Q: What does a binder do with a strand lysine that has phenylalanines for neighbours? That is the puzzle at one face of the small ribosomal subunit protein uS17, and here is the sequence under discussion.
Target: MELKGRVVSTKMQKTAVVEVQHLVSHPFYKKRIRQRKKFKAHDPFGVKVGDMVKLGNTKPLSRDKHFVIEEIVKK
The binder is a 78-residue minibinder, and it begins as this.
Starting design: SEFMSEAQFLYLQIFETIGEIKDLRDRGASKRAIRRTERRLARLFLQFLRANGKADPKIVDRMRELGMDVDALIRQYQ

The predicted pose of the binder on its target:
């Protein structure tokens, strides 16, 4: 399962906040609604805000950090 | 292009919840808190099966590592 997201913050040392989006159909209005979720990930690369990254699973590095950035996705 | 499928989104939530269970166990949280989180993981797993159509080997391995009866959950889906 390939997991990609966009870096939205790098304010913490060696940690990036990565945002993912999911599009769902609203059952009542028949409209697609965007759901966003942010994850803290260990950043061994020094990523920048706006980078697309691939996330991997890791054992907890801290209470809320269960993911690692595996690579920066190139265009 | 930047939108995840429902299965991918559930996959992320499942791994986050697995991590939460490990965090709770490591810090000696109450059995009630751990059981509540395990039940949430089971519900997310069933939702993942519905969205993905099949189990994921990484999810299965990690849930078995936690001591969960994954085979029972798969039977419940079927």
């Amino acid at each position: 399962m390939e997991l990609k997201g966009r870096v939205v913050s790098t304010k913490m040392q060696k940690t990036a906040v990565v945002e993912v989006q999911h599009l769902v159909s609203h059952p009542f209005y028949k409209k697609r609604i965007r759901q966003r979720k942010k994850f803290k990930a260990h950043d061994p690369f020094g990523v920048k805000v706006g980078d697309m990254v691939k996330l991997g699973n890791t054992k907890p590095l801290s209470r809320d950090k269960h993911f690692v950035i595996e690579e920066i996705v190139k265009k | 292009s930047e939108f995840m499928s429902e299965a991918q989104f559930l996959y992320l939530q499942i791994f986050e919840t697995i991590g939460e269970i490990k965090d709770l166990r490591d810090r000696g949280a109450s059995k009630r808190a751990i059981r509540r989180t395990e039940r949430r993981l089971a519900r997310l797993f069933l939702q993942f099966l519905r969205a993905n159509g099949k189990a994921d080997p990484k999810i299965v391995d990690r849930m078995r590592e936690l001591g969960m009866d994954v085979d029972a959950l798969i039977r419940q889906y079927q």
The lysine is the target's Lys37, close to its Phe39 and Phe67. How firm is the evidence about it?

A: It is all modelled. Nobody measured binding here; both the structures and the outcomes come from computed predictions. In the starting model, the binder's first helix covers Lys37, Phe39 and Phe67, while the loop before it runs along the target's Val20, Gln21 and His22. Each candidate is compared with the running best, which at first is the starting design.

Q: Take phenylalanine 9 to tryptophan. On the binder's first helix, Phe9 lies against the target's Val20, His22 and Lys37. What does a larger aromatic do?

A: It is predicted to be tolerated, with no real change, so the running best stays. Trp9 keeps all three contacts and adds the target's Gln35, but the binder's Leu12 loses Leu3 and Val20. That trade may be why the gain in area brings no benefit.

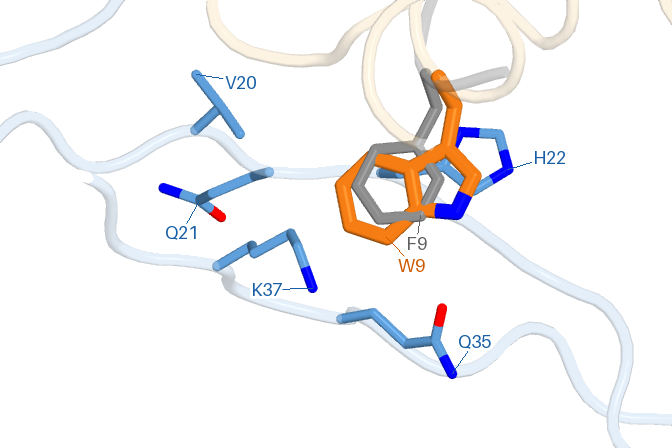
Phenylalanine 9 to tryptophan, old side chain gray and new one orange, near the target's Val20, Gln21, His22, Gln35 and Lys37 in blue. Throughout, dashed lines are the polar contacts of just the one model drawn; only those that persist from model to model count as bonds in the text.

Q: Next, glutamate 16 to valine. Glu16, also on the first helix, forms a salt bridge with the target's Lys37 and rests on Phe39. Can a purely greasy side chain replace it?

A: This candidate scores below the running best and is dropped. Val16 is not placed confidently, so there are no new contacts to read. Valine cannot pair with a lysine's charge, which probably contributes.

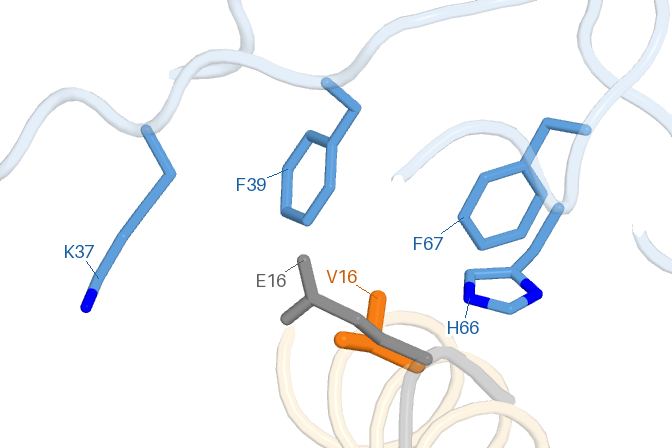
Glutamate 16 to valine, with the target's Lys37, Phe39, His66 and Phe67.

Q: What about glutamate 6 to aspartate? Glu6 sits near the start of the first helix, against the target's His22.

A: The prediction is neutral, and the replacement is not carried forward. Asp6 hydrogen-bonds to His22 and forms a salt bridge with the target's Arg32, while the binder's Met4 loses its backbone hydrogen bond to His22. The gains and the loss may roughly cancel.

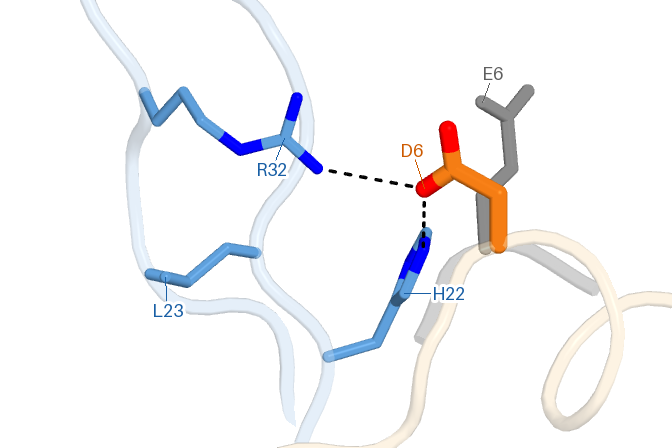
Glutamate 6 to aspartate, with the target's His22, Leu23 and Arg32.

Q: Then glutamine 8 to glutamate. Gln8, on the same helix, touches the target's Met1 and Leu3, and its side chain hydrogen-bonds to the backbone of Glu2.

A: In silico it performs level with the running best, which stays as it is. Glu8 keeps Met1 and Leu3 but loses the hydrogen bond. Placing a negative charge near the target's Glu2 offers no obvious advantage, yet the predicted cost is negligible.

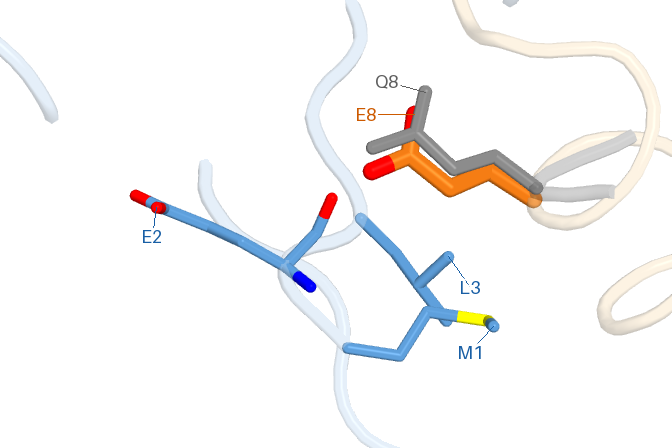
Glutamine 8 to glutamate, with the target's Met1, Glu2 and Leu3.

Q: Now three replacements together on the first helix: glutamate 6 to tyrosine, leucine 12 to phenylalanine and phenylalanine 15 to asparagine. Glu6 touches His22; Leu12 fills a pocket of Leu3, Val20, Phe39 and Phe67; Phe15 covers Asn57 and Phe67, all on the target.

A: The trio is predicted to be severely damaging, and the running best is kept. None of the three new side chains is confidently placed. Asparagine is a polar stand-in for an aromatic beside Phe67, a plausible weakness, but the blame can't be divided among the three.

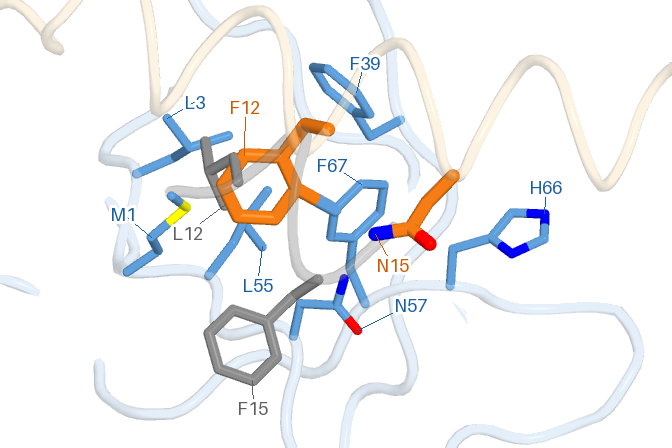
Leucine 12 to phenylalanine and phenylalanine 15 to asparagine, with the target's Met1, Leu3, Phe39, Leu55, Asn57, His66 and Phe67.

Q: Another trio: phenylalanine 3 to valine, glycine 19 to glutamine and aspartate 23 to tyrosine. Phe3, in the leading loop, spans the target's Gln21, His22, Leu23 and Arg34. Gly19 and Asp23, further along the first helix, only graze His66, and Asp23 also comes near Arg63.

A: It underperforms the running best in silico and goes no further. The model gives no confident position for any of the new side chains. Valine offers much less surface than phenylalanine, which may matter, though the three effects remain entangled.

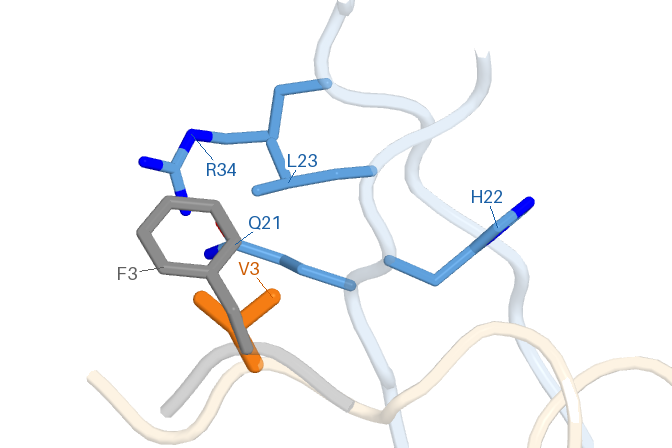
Phenylalanine 3 to valine, with the target's Gln21, His22, Leu23 and Arg34.

Q: Consider methionine 4 to leucine. Met4 is in the loop, against the target's Leu3 and Val20, and its backbone hydrogen-bonds to Gln21 and His22.

A: It is predicted to be advantageous, by a clear margin, and becomes the running best. Leu4 keeps Val20 and both backbone hydrogen bonds, though it gives up Leu3. The contacts alone don't explain the gain; leucine's less flexible side chain is one possible reason.

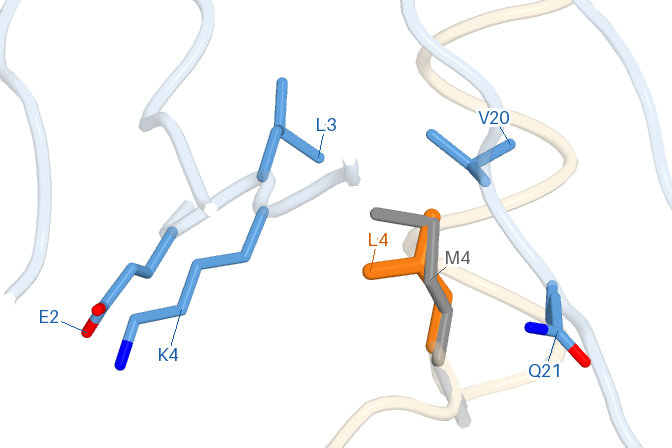
Methionine 4 to leucine, with the target's Glu2, Leu3, Lys4, Val20 and Gln21.

Q: With Leu4 in place, try arginine 27 to methionine. Arg27, toward the far end of the first helix, sits close to the target's Arg63, positive beside positive.

A: The score hardly moves, and Arg27 stays. Met27 removes the like charges and rests against Arg63 instead. That relief seems to count for little here, perhaps because the contact is peripheral.

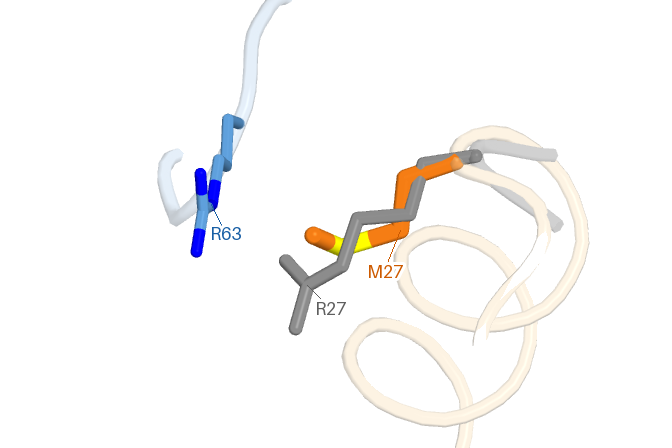
Arginine 27 to methionine, with the target's Arg63.

Q: Back to position 16, with glutamate 16 to aspartate. Glu16 still has its salt bridge with Lys37 and its contact with Phe39. Does a shorter acid serve?

A: It scores far above the running best and takes its place. Asp16 gives up the salt bridge, but it touches the target's Phe39 and Phe67 and makes hydrogen bonds to His66 through both side chain and backbone. The binder's Lys22 also gains contact with Pro60. A compact acid may suit this spot because it can be polar toward His66 while lying beside the phenylalanines.

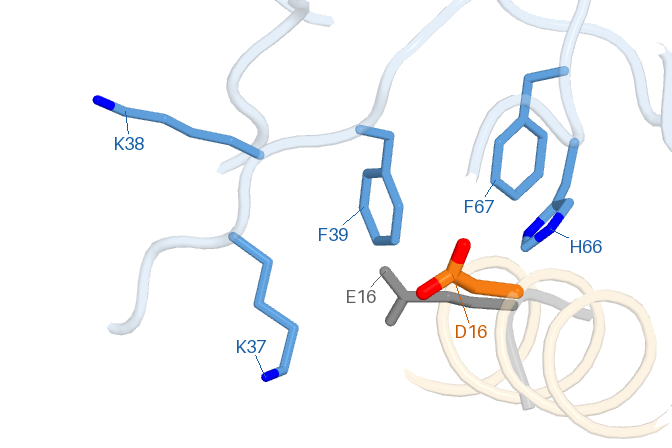
Glutamate 16 to aspartate, with the target's Lys37, Lys38, Phe39, His66 and Phe67.

Q: Does phenylalanine 9 to tryptophan look different on this new background? Phe9 now touches Gln35 as well as Val20, His22 and Lys37 on the target.

A: This time the candidate falls far below the running best, so Phe9 remains. Trp9 holds all four contacts and adds Gln21 and Arg36, while the binder's Lys22 loses Pro60. The longer contact list doesn't explain so large a drop. What it does show is that the same replacement can depend on its background.

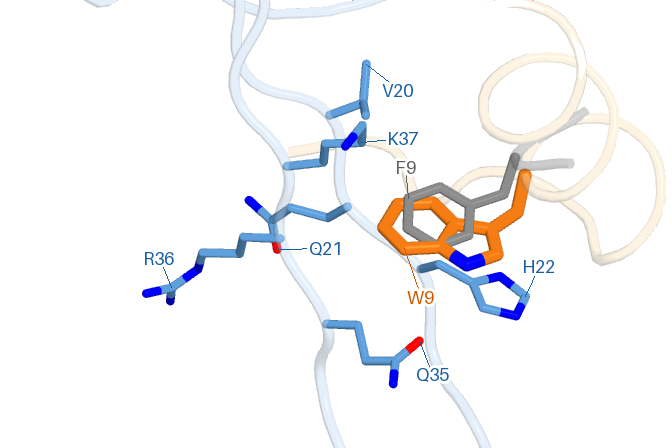
Phenylalanine 9 to tryptophan on the newer background, with the target's Val20, Gln21, His22, Gln35, Arg36 and Lys37.

Q: Another set: tyrosine 11 to isoleucine, aspartate 16 to leucine and arginine 62 to asparagine. Tyr11, on the first helix, touches the target's Met1 and Leu3 and hydrogen-bonds to Asn57. Asp16 has its His66 hydrogen bonds and phenylalanine contacts. Arg62, on the third helix, just reaches Thr58.

A: Together they are predicted to be heavily damaging, and none is kept. No new side chain has a trustworthy position. Isoleucine and leucine cannot make side-chain hydrogen bonds, so lost polar contacts with Asn57 and His66 are a reasonable suspicion, not an isolated cause.

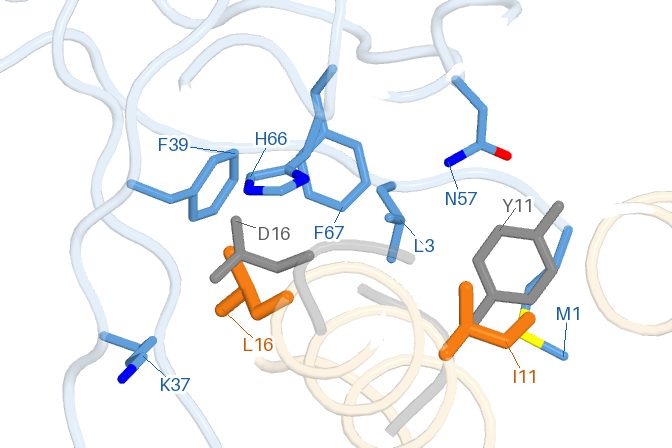
Tyrosine 11 to isoleucine and aspartate 16 to leucine, with the target's Met1, Leu3, Lys37, Phe39, Asn57, His66 and Phe67.

Q: How about glutamine 13 to methionine? Gln13, on the first helix, lies along the target's Lys37.

A: No meaningful difference is predicted, and the running best stands. Met13 keeps the contact with Lys37. The two side chains are similar in length, which may be why the swap is tolerated.

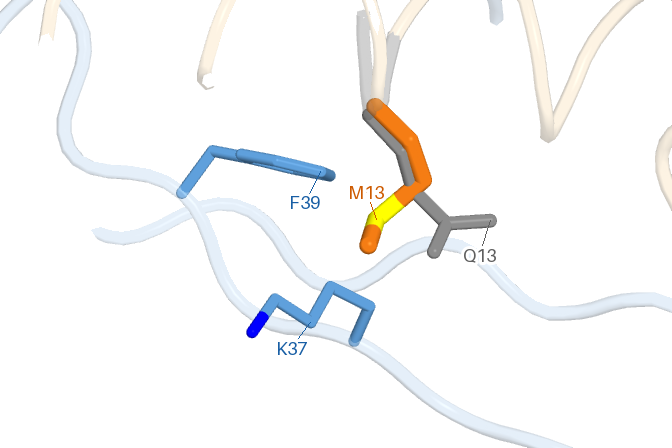
Glutamine 13 to methionine, with the target's Lys37 and Phe39.

Q: Now phenylalanine 3 to aspartate, leucine 12 to phenylalanine and aspartate 23 to asparagine. Phe3 and Leu12 have the target contacts already described. Asp23 now touches Arg63 and hydrogen-bonds to His66 and the backbone of Asp64, despite sitting near Asp64's like charge.

A: The set scores far below the running best and is rejected. Asp3 gains a salt bridge with Arg34 and a hydrogen bond to Gln21, but loses His22 and Leu23. Phe12 keeps its pocket and adds Leu55. Asn23 keeps Arg63 and bonds to Asp64, but no longer to His66. Asp16 also loses its His66 hydrogen bonds, a likely part of the cost, though no single replacement can be held responsible.

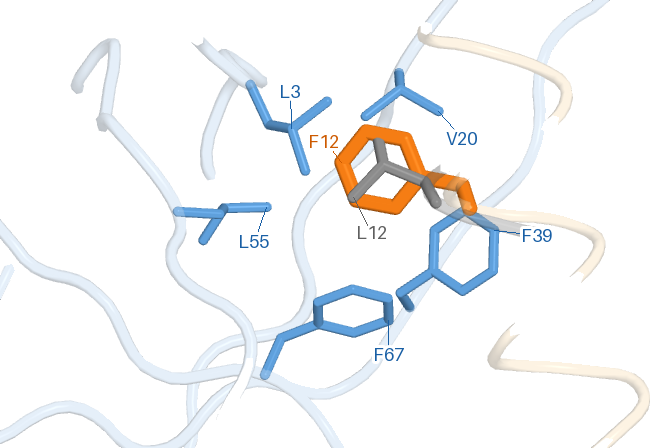
Leucine 12 to phenylalanine, with the target's Leu3, Val20, Phe39, Leu55 and Phe67.

Q: Position 13 again, with glutamine 13 to threonine, where Gln13 still lies along Lys37?

A: It underperforms in silico, and Gln13 stays. Thr13 still touches Lys37, so the contact list doesn't separate them. Threonine is shorter than glutamine or methionine and may simply cover less of the lysine.

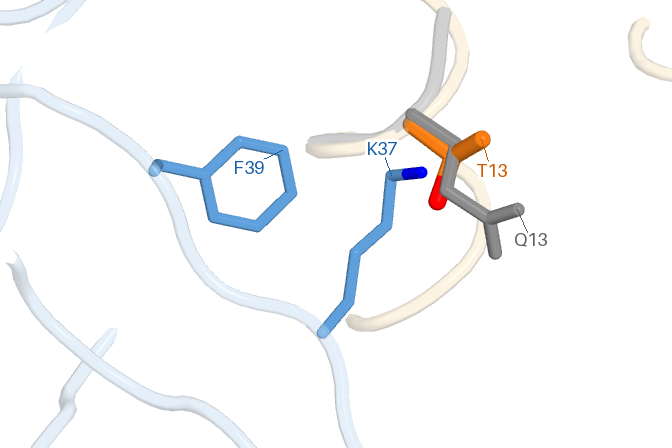
Glutamine 13 to threonine, with the target's Lys37 and Phe39.

Q: Next, phenylalanine 15 to methionine, glutamate 20 to glutamine and lysine 22 to asparagine, all on the first helix. Phe15 covers the target's Asn57 and Phe67, Glu20 grazes His66, and Lys22 rests on Pro60.

A: The trio is predicted to be advantageous, clearly so, and all three are carried forward. Met15 keeps both of Phe15's contacts, Gln20 still grazes His66, and Asn22 has only a slight touch on Pro60. Methionine is flexible and greasy, which may suit the place beside Phe67, but the gain belongs to the trio.

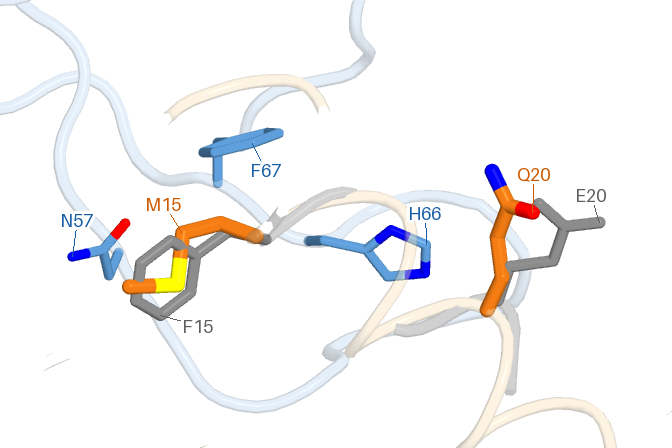
Phenylalanine 15 to methionine and glutamate 20 to glutamine, with the target's Asn57, His66 and Phe67.

Q: And glycine 19 to serine? Gly19 has no side chain and only skims the target's Pro60 and His66.

A: It scores below the running best, so Gly19 stays. Ser19 presses more closely on His66, while the binder's Asp23 loses its hydrogen bond to the backbone of Asp64. Even a small side chain may crowd this spot.

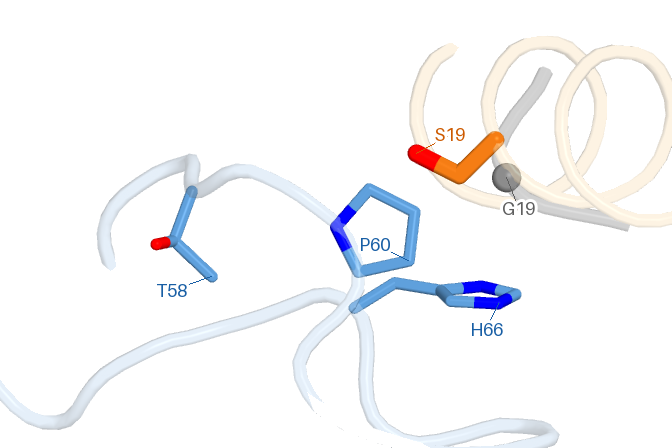
Glycine 19 to serine, with the target's Thr58, Pro60 and His66.

Q: So which design stands at the end?

A: The one carrying Leu4, Met15, Asp16, Gln20 and Asn22, which scores far above the starting design in the predictions.
Best design: SEFLSEAQFLYLQIMDTIGQINDLRDRGASKRAIRRTERRLARLFLQFLRANGKADPKIVDRMRELGMDVDALIRQYQ

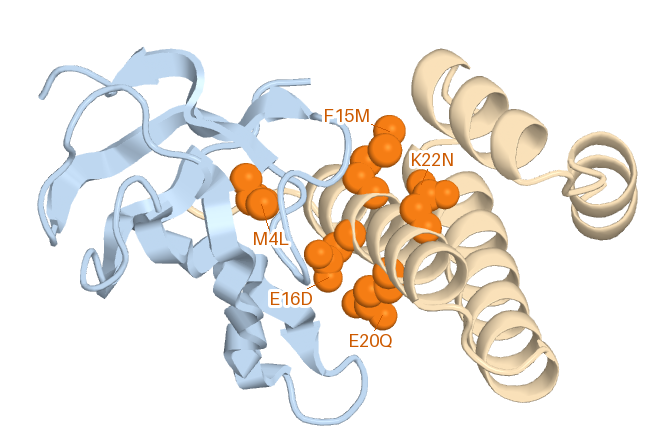
The whole final complex, target pale blue and binder pale orange, with the side chains that differ from the start as orange spheres.

Q: What, then, does this target want from a binder?

A: The predictions favor a first helix with a greasy face and a few well-placed polar groups. Position 16 gives the clearest lesson: aspartate, which reaches His66 beside Phe39 and Phe67, is far ahead of glutamate, and valine is worse still. Leucine there failed only in company.

Leu12 fills the pocket of Leu3, Val20, Phe39 and Phe67; phenylalanine there appeared only in failing sets. Position 15 seems to want a greasy side chain, with methionine in a winning trio and asparagine in a losing one. Phe9 is best left alone, since tryptophan ranges from neutral to very harmful. Along Lys37, position 13 accepts glutamine or methionine but not threonine.

In the loop, leucine suits position 4, and Phe3 looks worth keeping, though its replacements were never tested alone. Gly19 should stay small: serine hurts by itself. Asp23 and Tyr11 have useful polar contacts, but their replacements came only in groups. Positions 6, 8 and 27 tolerate the single replacements tried.

What to avoid, then, is losing the polar link to His66, adding bulk at 19, or judging a replacement by its number of contacts alone.